Biochemist: The target is a trimeric LpxA-like protein from Negativicutes: MTKLLFKLLIRNPLRIFSFLAGWIISLLYVDNKSHFLPIICEKPGFHMLKIKKKKASKLIINGTLRVEKRARIDIHEGSTIIINGIVKFGADVHLSAAPGATIILGSRNNGKIDINSRTTISAHERITIGSDCMLSWDILIMDSNVHPIVEPPTRMNSPIHINDNVWIGCRATILKGVTIGQGAVVGAAAVVVRDVPDKTIVAGNPAKVVKENVCWIE

The starting minibinder is: MTLEQQIVFLRFKKEAKIAVTKMLKNGEISEEEYKRFESAFNAQAARISGDEVQMMMDFAASDDDDDFFGWNRRHRRHRRHGGFPRIVN

The predicted pose of the binder on its target:
């Protein structure tokens, strides 16, 4: 028995079995079986990622979902979640697709998205997020009022589309019907209720453009 | 697959079956879910490559003992977090 095999199986088995939960969860709940380990849980234990998946729902992973800990994914009846490229969840990230809703993370199979701790994405109709986005912590993205406003009448649900290469600051809120342009920056604690143009910075509540023609880097 | 890869993957498969059987007995998954798992498990286990198993083994062995949990996250967050990418213009 080599030193490597002894280390992996006898002395320190937790390291090799840190992938066990992600593998089992993927075999149970991921609908496309295109590759080994589409889900990687960084810590051992099945409570690090919880998936509730209802009838006729789909979870499709064309890449890798990496989860730090305590992530939740709720996929209600007839809903679909699609993950393209590398998507990373920090602690306590929550995805929820209401019945018939769609969440799409990533516009390309070779891109990446970072979603940091305690961020919630709650789709009642459709939320799409492009590739190479950075979402900080404590963000809320929700395409629904959840309760209808009957006077004056408004749509309860309206899709959200976040384009590629968007940076969203911590504690920001993105509300229904918003399109965020490519390369845009959403300032910390901003409440975005209207479209954000390409390569602009928005800030405040309600968010307004504060700078144009910006470029951000990690 | 090399013999080392086969031994590790055999152990990995055994532990997966034990864990899912326990989930079934505890009511955490249904019999229908268990059957879907078993079908997917058998299909993937038959097709997994030595390179895929080696990648898993290398990844599990590459973190030092000080930093096992969160090794990959820490290395990526070390590159730069600060919570704030930079505006360049």
């Amino acid at each position: 028995m080599t030193k490597l095999l002894f280390k992996l199986l006898i002395r320190n088995p937790l390291r090799i079995f840190s992938f066990l939960a992600g593998w089992i969860i993927s075999l149970l709940y991921v609908d496309n079986k295109s590759h080994f380990l589409p889900i990687i849980c960084e810590k051992p234990g099945f409570h690090m990622l919880k998936i509730k998946k209802k009838k006729a729902s789909k979870l499709i992973i064309n890449g890798t979902l990496r989860v730090e800990k305590r992530a939740r994914i709720d996929i209600h009846e007839g809903s679909t979640i699609i993950i393209n490229g590398i998507v990373k969840f920090g602690a306590d990230v929550h995805l929820s697709a209401a019945p018939g809703a769609t969440i799409i993370l990533g516009s390309r199979n070779n891109g990446k998205i970072d979603i940091n701790s305690r961020t919630t994405i709650s789709a009642h109709e459709r939320i799409t997020i492009g590739s190479d986005c950075m979402l900080s912590w404590d963000i809320l993205i929700m395409d629904s009022n959840v309760h209808p406003i009957v006077e004056p009448p408004t749509r309860m649900n309206s899709p959200i589309h976040i384009n590629d290469n968007v940076w969203i600051g911590c504690r920001a809120t993105i509300l229904k019907g918003v399109t965020i342009g490519q390369g845009a920056v959403v300032g910390a604690a901003a409440v975005v209720v209207r479209d954000v143009p390409d390569k602009t910075i928005v800030a405040g509540n309600p968010a307004k453009v504060v700078k144009e023609n910006v470029c951000w880097i990690e | 697959m090399t013999l080392e890869q086969q031994i590790v993957f055999l152990r990995f498969k055994k532990e997966a079956k034990i864990a899912v059987t326990k989930m079934l007995k505890n009511g955490e998954i249904s019999e229908e879910e268990y059957k879907r798992f078993e079908s997917a498990f058998n299909a993937q286990a038959a097709r997994i490559s030595g390179d895929e198993v080696q990648m898993m083994m290398d990844f599990a062995a590459s973190d030092d003992d000080d930093d096992f949990f969160g090794w990959n996250r820490r290395h990526r967050r070390h590159r730069r977090h600060g919570g704030f990418p930079r505006i360049v213009n």

Structural biologist: Every structure and outcome here is predicted by a model, and none is measured.

Biochemist: The first design carries R11D. Binder Arg11 lies against target Phe17. What happens?

Structural biologist: Predicted binding is essentially unchanged, so the starting sequence remains the reference. Asp11 hydrogen-bonds to target Thr2 and touches Leu5, but binder Glu4 loses Thr2, so the changes may cancel.

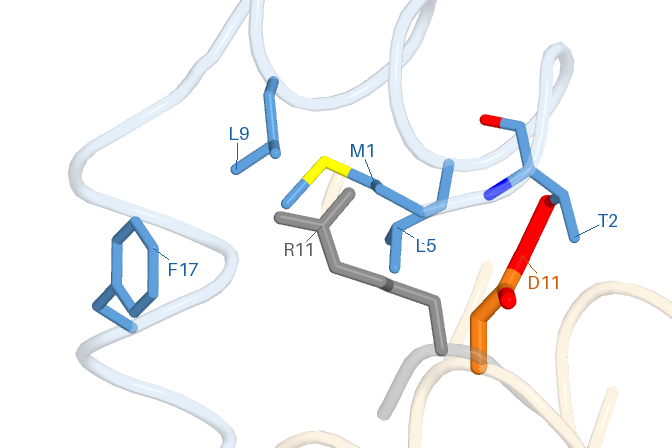
R11D near target Thr2, Leu5 and Phe17, with the old side chain gray, the new one orange and target residues blue. Dashes in these pictures mark polar contacts in a single prediction; only those that persist from model to model count as bonds in the text.

Biochemist: What about I7E with A40S? Binder Ile7 grazes target Leu5 and Leu9, while Ala40 rests on target Leu27.

Structural biologist: The predicted effect is neutral, and neither is kept. Glu7 remains peripheral. Ser40 holds the Leu27 contact and adds a hydrogen bond to its backbone, without evident benefit.

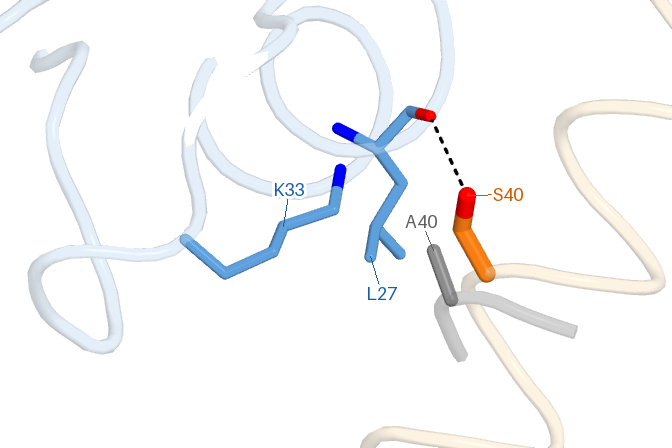
A40S beside target Leu27 and Lys33.

Biochemist: And N72T with R73H? Binder Asn72 brushes target Arg66, and Arg73 has no lasting partner.

Structural biologist: The reference stays, as predicted binding is about the same. Neither new residue engages the target consistently, which probably explains it.

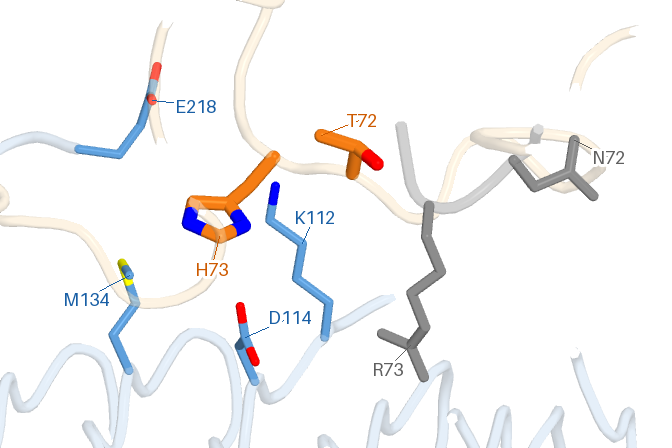
N72T and R73H near target Lys112, Asp114, Met134 and Glu218, with the old binder overlaid on the new pose.

Biochemist: Next is E52R with F69A. Binder Glu52 touches target Phe36, while Phe69 makes no regular contact.

Structural biologist: Predicted binding is much weaker, and both are dropped. Arg52 still touches Phe36 and Ala69 has no consistent partner, so the contacts don't explain it. Either the charge reversal or the lost ring could be responsible.

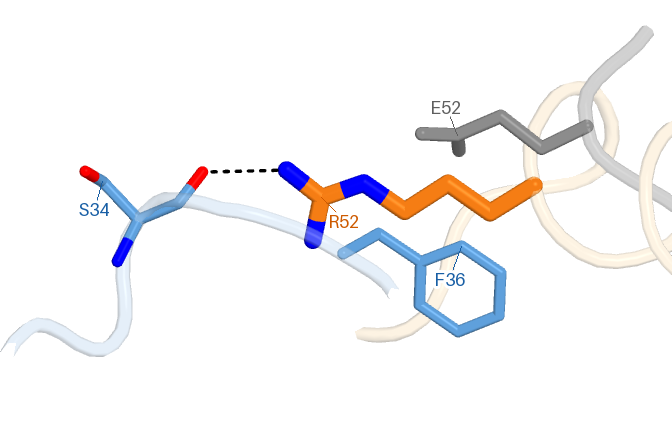
E52R beside target Ser34 and Phe36.

Biochemist: How about M55R with D65L? Binder Met55 has no settled contact, and Asp65 forms a salt bridge with target Arg15.

Structural biologist: Predicted binding is improved, making this the reference. Arg55 also lacks a partner, while Leu65 gives up the bridge and lies against target Glu42. Binder Phe9 and Phe12 gain target Phe36, and binder Met56 trades target Phe19 for Leu37. Better hydrophobic packing may outweigh the lost bridge, but neither mutation can be credited alone.

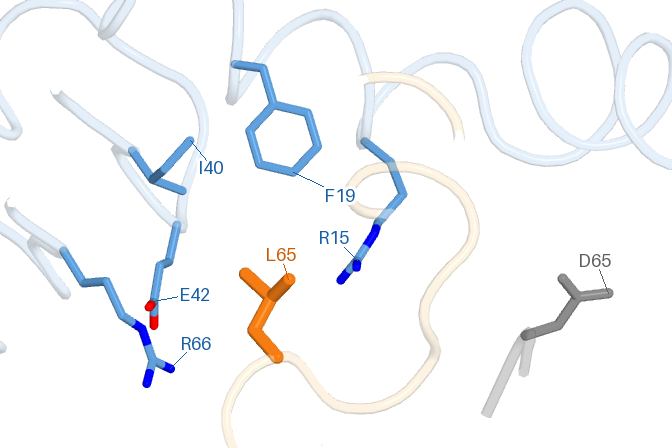
D65L near target Arg15, Phe19 and Glu42, with the old binder overlaid on the new pose.

Biochemist: Then F59L, in the third helix. Binder Phe59 contacts target Phe19, Leu37 and Ile40, and its backbone hydrogen-bonds to Arg15.

Structural biologist: The predicted effect is positive, and Leu59 joins Arg55 and Leu65 in the reference. It keeps only Phe19 and Ile40, so perhaps a smaller hydrophobic side chain fits between them more comfortably. Farther away, binder Phe84 shifts from target Trp167 to Val185 and Ile201, which may also contribute.

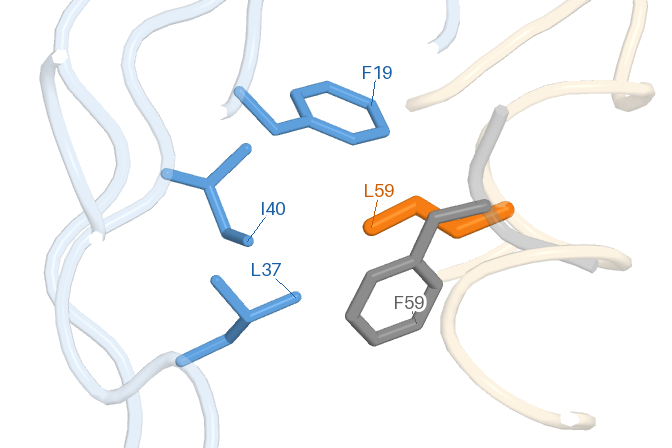
F59L among target Phe19, Leu37 and Ile40.

Biochemist: What of N72P with H81R? Binder Asn72 now skims target Glu218, and His81 skims target Trp137.

Structural biologist: Predicted binding hardly moves, so neither is adopted. Pro72 settles against Glu218, while Arg81 finds no partner. Binder Trp71 takes over target Asp114 from binder His75, apparently an even exchange.

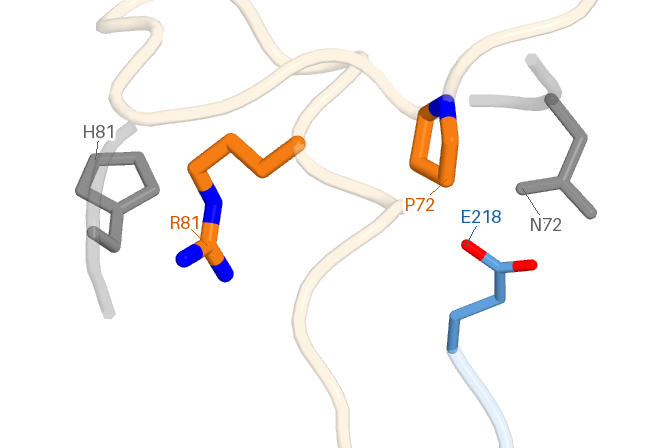
N72P and H81R, shown with target Glu218.

Biochemist: Suppose R11D is made on this reference, where binder Arg11 still meets target Phe17?

Structural biologist: The predicted effect is neutral, and Arg11 stays. This time Asp11 holds no contact, suggesting that this position's contact with Phe17 is dispensable.

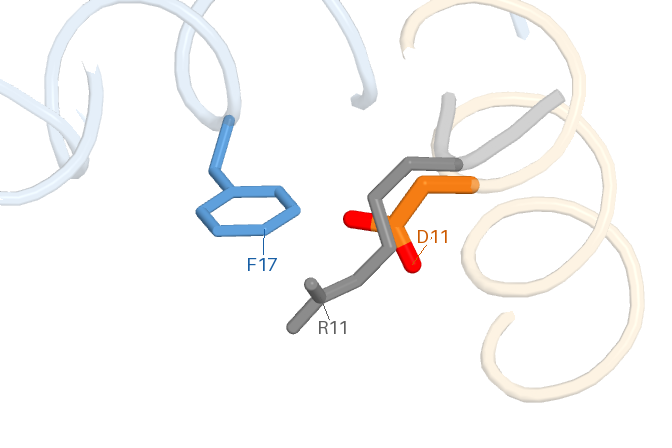
R11D near target Phe17.

Biochemist: And R11D with E33Q? Besides Arg11 on target Phe17, binder Glu33 hydrogen-bonds to target Tyr29.

Structural biologist: Predicted binding is about level, leaving the reference in place. Asp11 touches target Thr2. Gln33 preserves the bond to Tyr29, which seems not to require a charge.

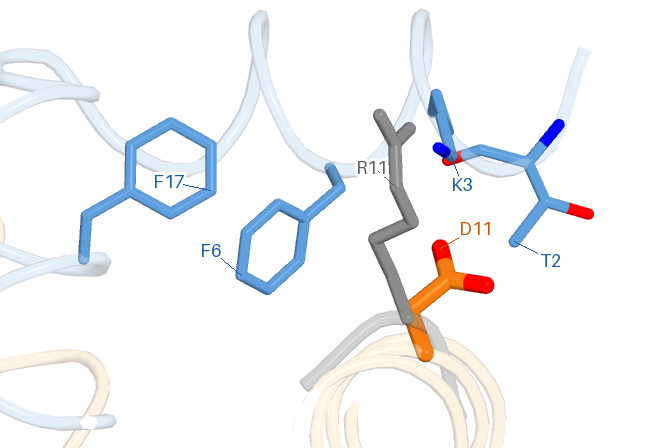
R11D near target Thr2, Lys3, Phe6 and Phe17.

Biochemist: Next comes M56F with H81R. Binder Met56 sits against target Phe36 and Leu37, and His81 just reaches target Trp137.

Structural biologist: Neither is retained, because predicted binding is much the same. Phe56 adds target Ile16 and Phe19, while Arg81 is unengaged. Binder Arg79 loses a salt bridge with target Glu68, and binder Phe84 loses its Val185 and Ile201 contacts, possibly offsetting the extra packing.

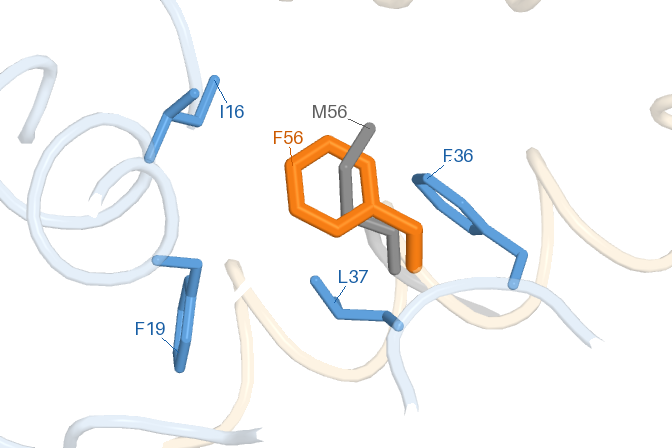
M56F among target Ile16, Phe19, Phe36 and Leu37.

Biochemist: What does F12I do? Binder Phe12, in the first helix, contacts target Phe17, Phe19, Leu20, Trp23 and Phe36.

Structural biologist: Predicted binding is reduced, so Phe12 stays. Ile12 keeps Phe17 and Trp23 and gains Ile16, but loses the others. A shorter, branched side chain probably cannot span this largely aromatic patch as the ring does.

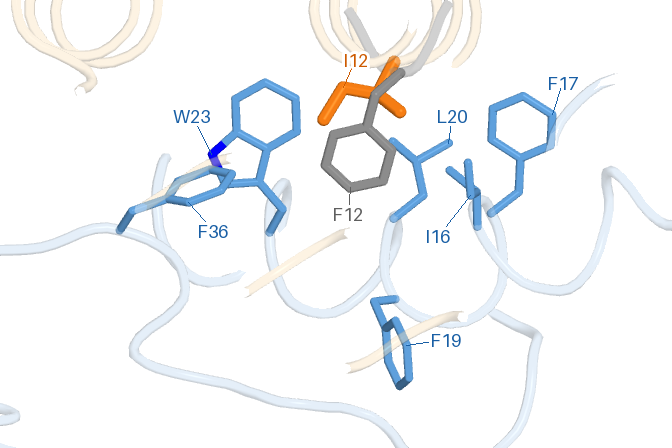
F12I among target Ile16, Phe17, Phe19, Leu20, Trp23 and Phe36.

Biochemist: And K13A with A40S? Binder Lys13 grazes target Trp23, and Ala40 touches target Leu27 and Lys33.

Structural biologist: The predicted effect is negligible, and the reference holds. Ala13 nestles against Trp23, while Ser40 again bonds to the Leu27 backbone but loses Lys33. Small residues seem tolerated at both sites.

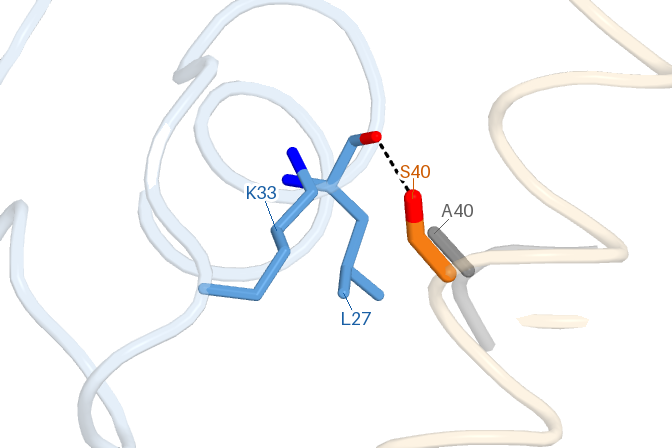
A40S beside target Leu27 and Lys33.

Biochemist: How about pairing R11D and H81R, replacing the residues on target Phe17 and at the edge of Trp137?

Structural biologist: Predicted binding is effectively unchanged, so the pair is set aside. Asp11 only brushes Phe17 and Arg81 has no stable partner, consistent with both positions being peripheral.

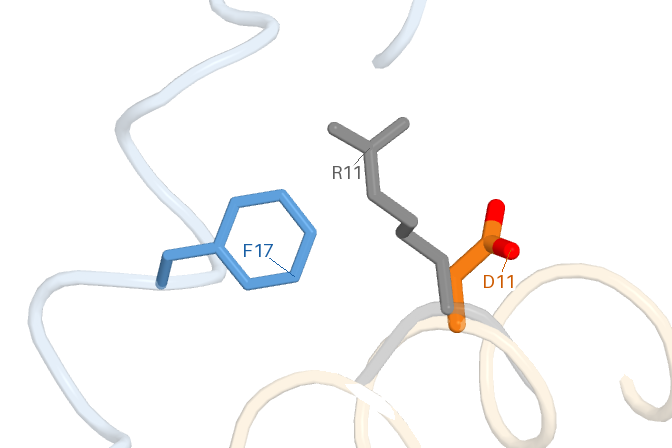
R11D near target Phe17.

Biochemist: Then R74V with N89Q. Binder Arg74 touches target Glu218, while the terminal Asn89 touches target Val214 and hydrogen-bonds to the Asn213 backbone.

Structural biologist: The predicted effect is neutral, and neither goes forward. Val74 keeps Glu218 and adds target Met134, while Gln89 moves to target Lys211. The new contacts may simply compensate for the old.

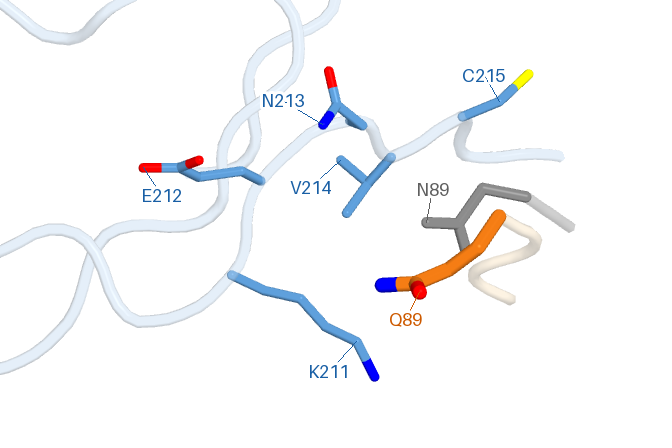
N89Q beside the target stretch from Lys211 to Cys215.

Biochemist: And M57I? Binder Met57 leans on target Leu8.

Structural biologist: Predicted binding stays about the same, and Met57 remains. Ile57 loses that contact, which evidently contributes little.

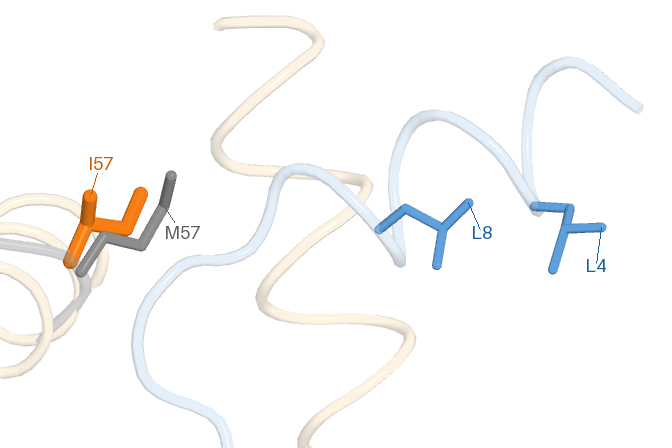
M57I near target Leu4 and Leu8.

Biochemist: Which design is best overall?

Structural biologist: The one carrying M55R, F59L and D65L. Its predicted binding is much stronger than the start's, and its interface is modelled with confidence: MTLEQQIVFLRFKKEAKIAVTKMLKNGEISEEEYKRFESAFNAQAARISGDEVQRMMDLAASDDLDDFFGWNRRHRRHRRHGGFPRIVN

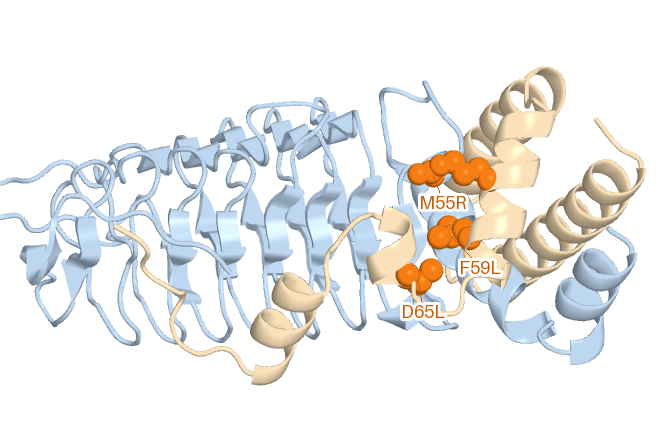
The final complex, with the target pale blue, the binder pale orange and side chains differing from the start as orange spheres.

Biochemist: What does this target want from a binder?

Structural biologist: The predictions favor hydrophobic coverage of the target surface around Phe19, Trp23, Leu27 and Phe36. On the binder, that means phenylalanine over isoleucine at position 12, and leucine over phenylalanine at 59. Arg55 and Leu65 are favored as a pair, even at the cost of a salt bridge.

Other binder contacts appear in the model but were not varied. Phe9, Phe37 and Phe41 cover that same surface, and Gln44 hydrogen-bonds to target Trp23. Arg79 forms salt bridges with target Glu68 and Asp114, while the backbones of Arg86 and Val88 pair with target Ile217 and Cys215.

Binder positions 11, 40, 57, 72 and 81 look tolerant of the substitutions tried, and extra contacts alone do not ensure stronger predicted binding. The predictions argue against giving up the Phe12 ring, and against combining E52R with F69A, particularly as binder Phe69 lies against target Thr64, Arg66 and Ile86 in the final model.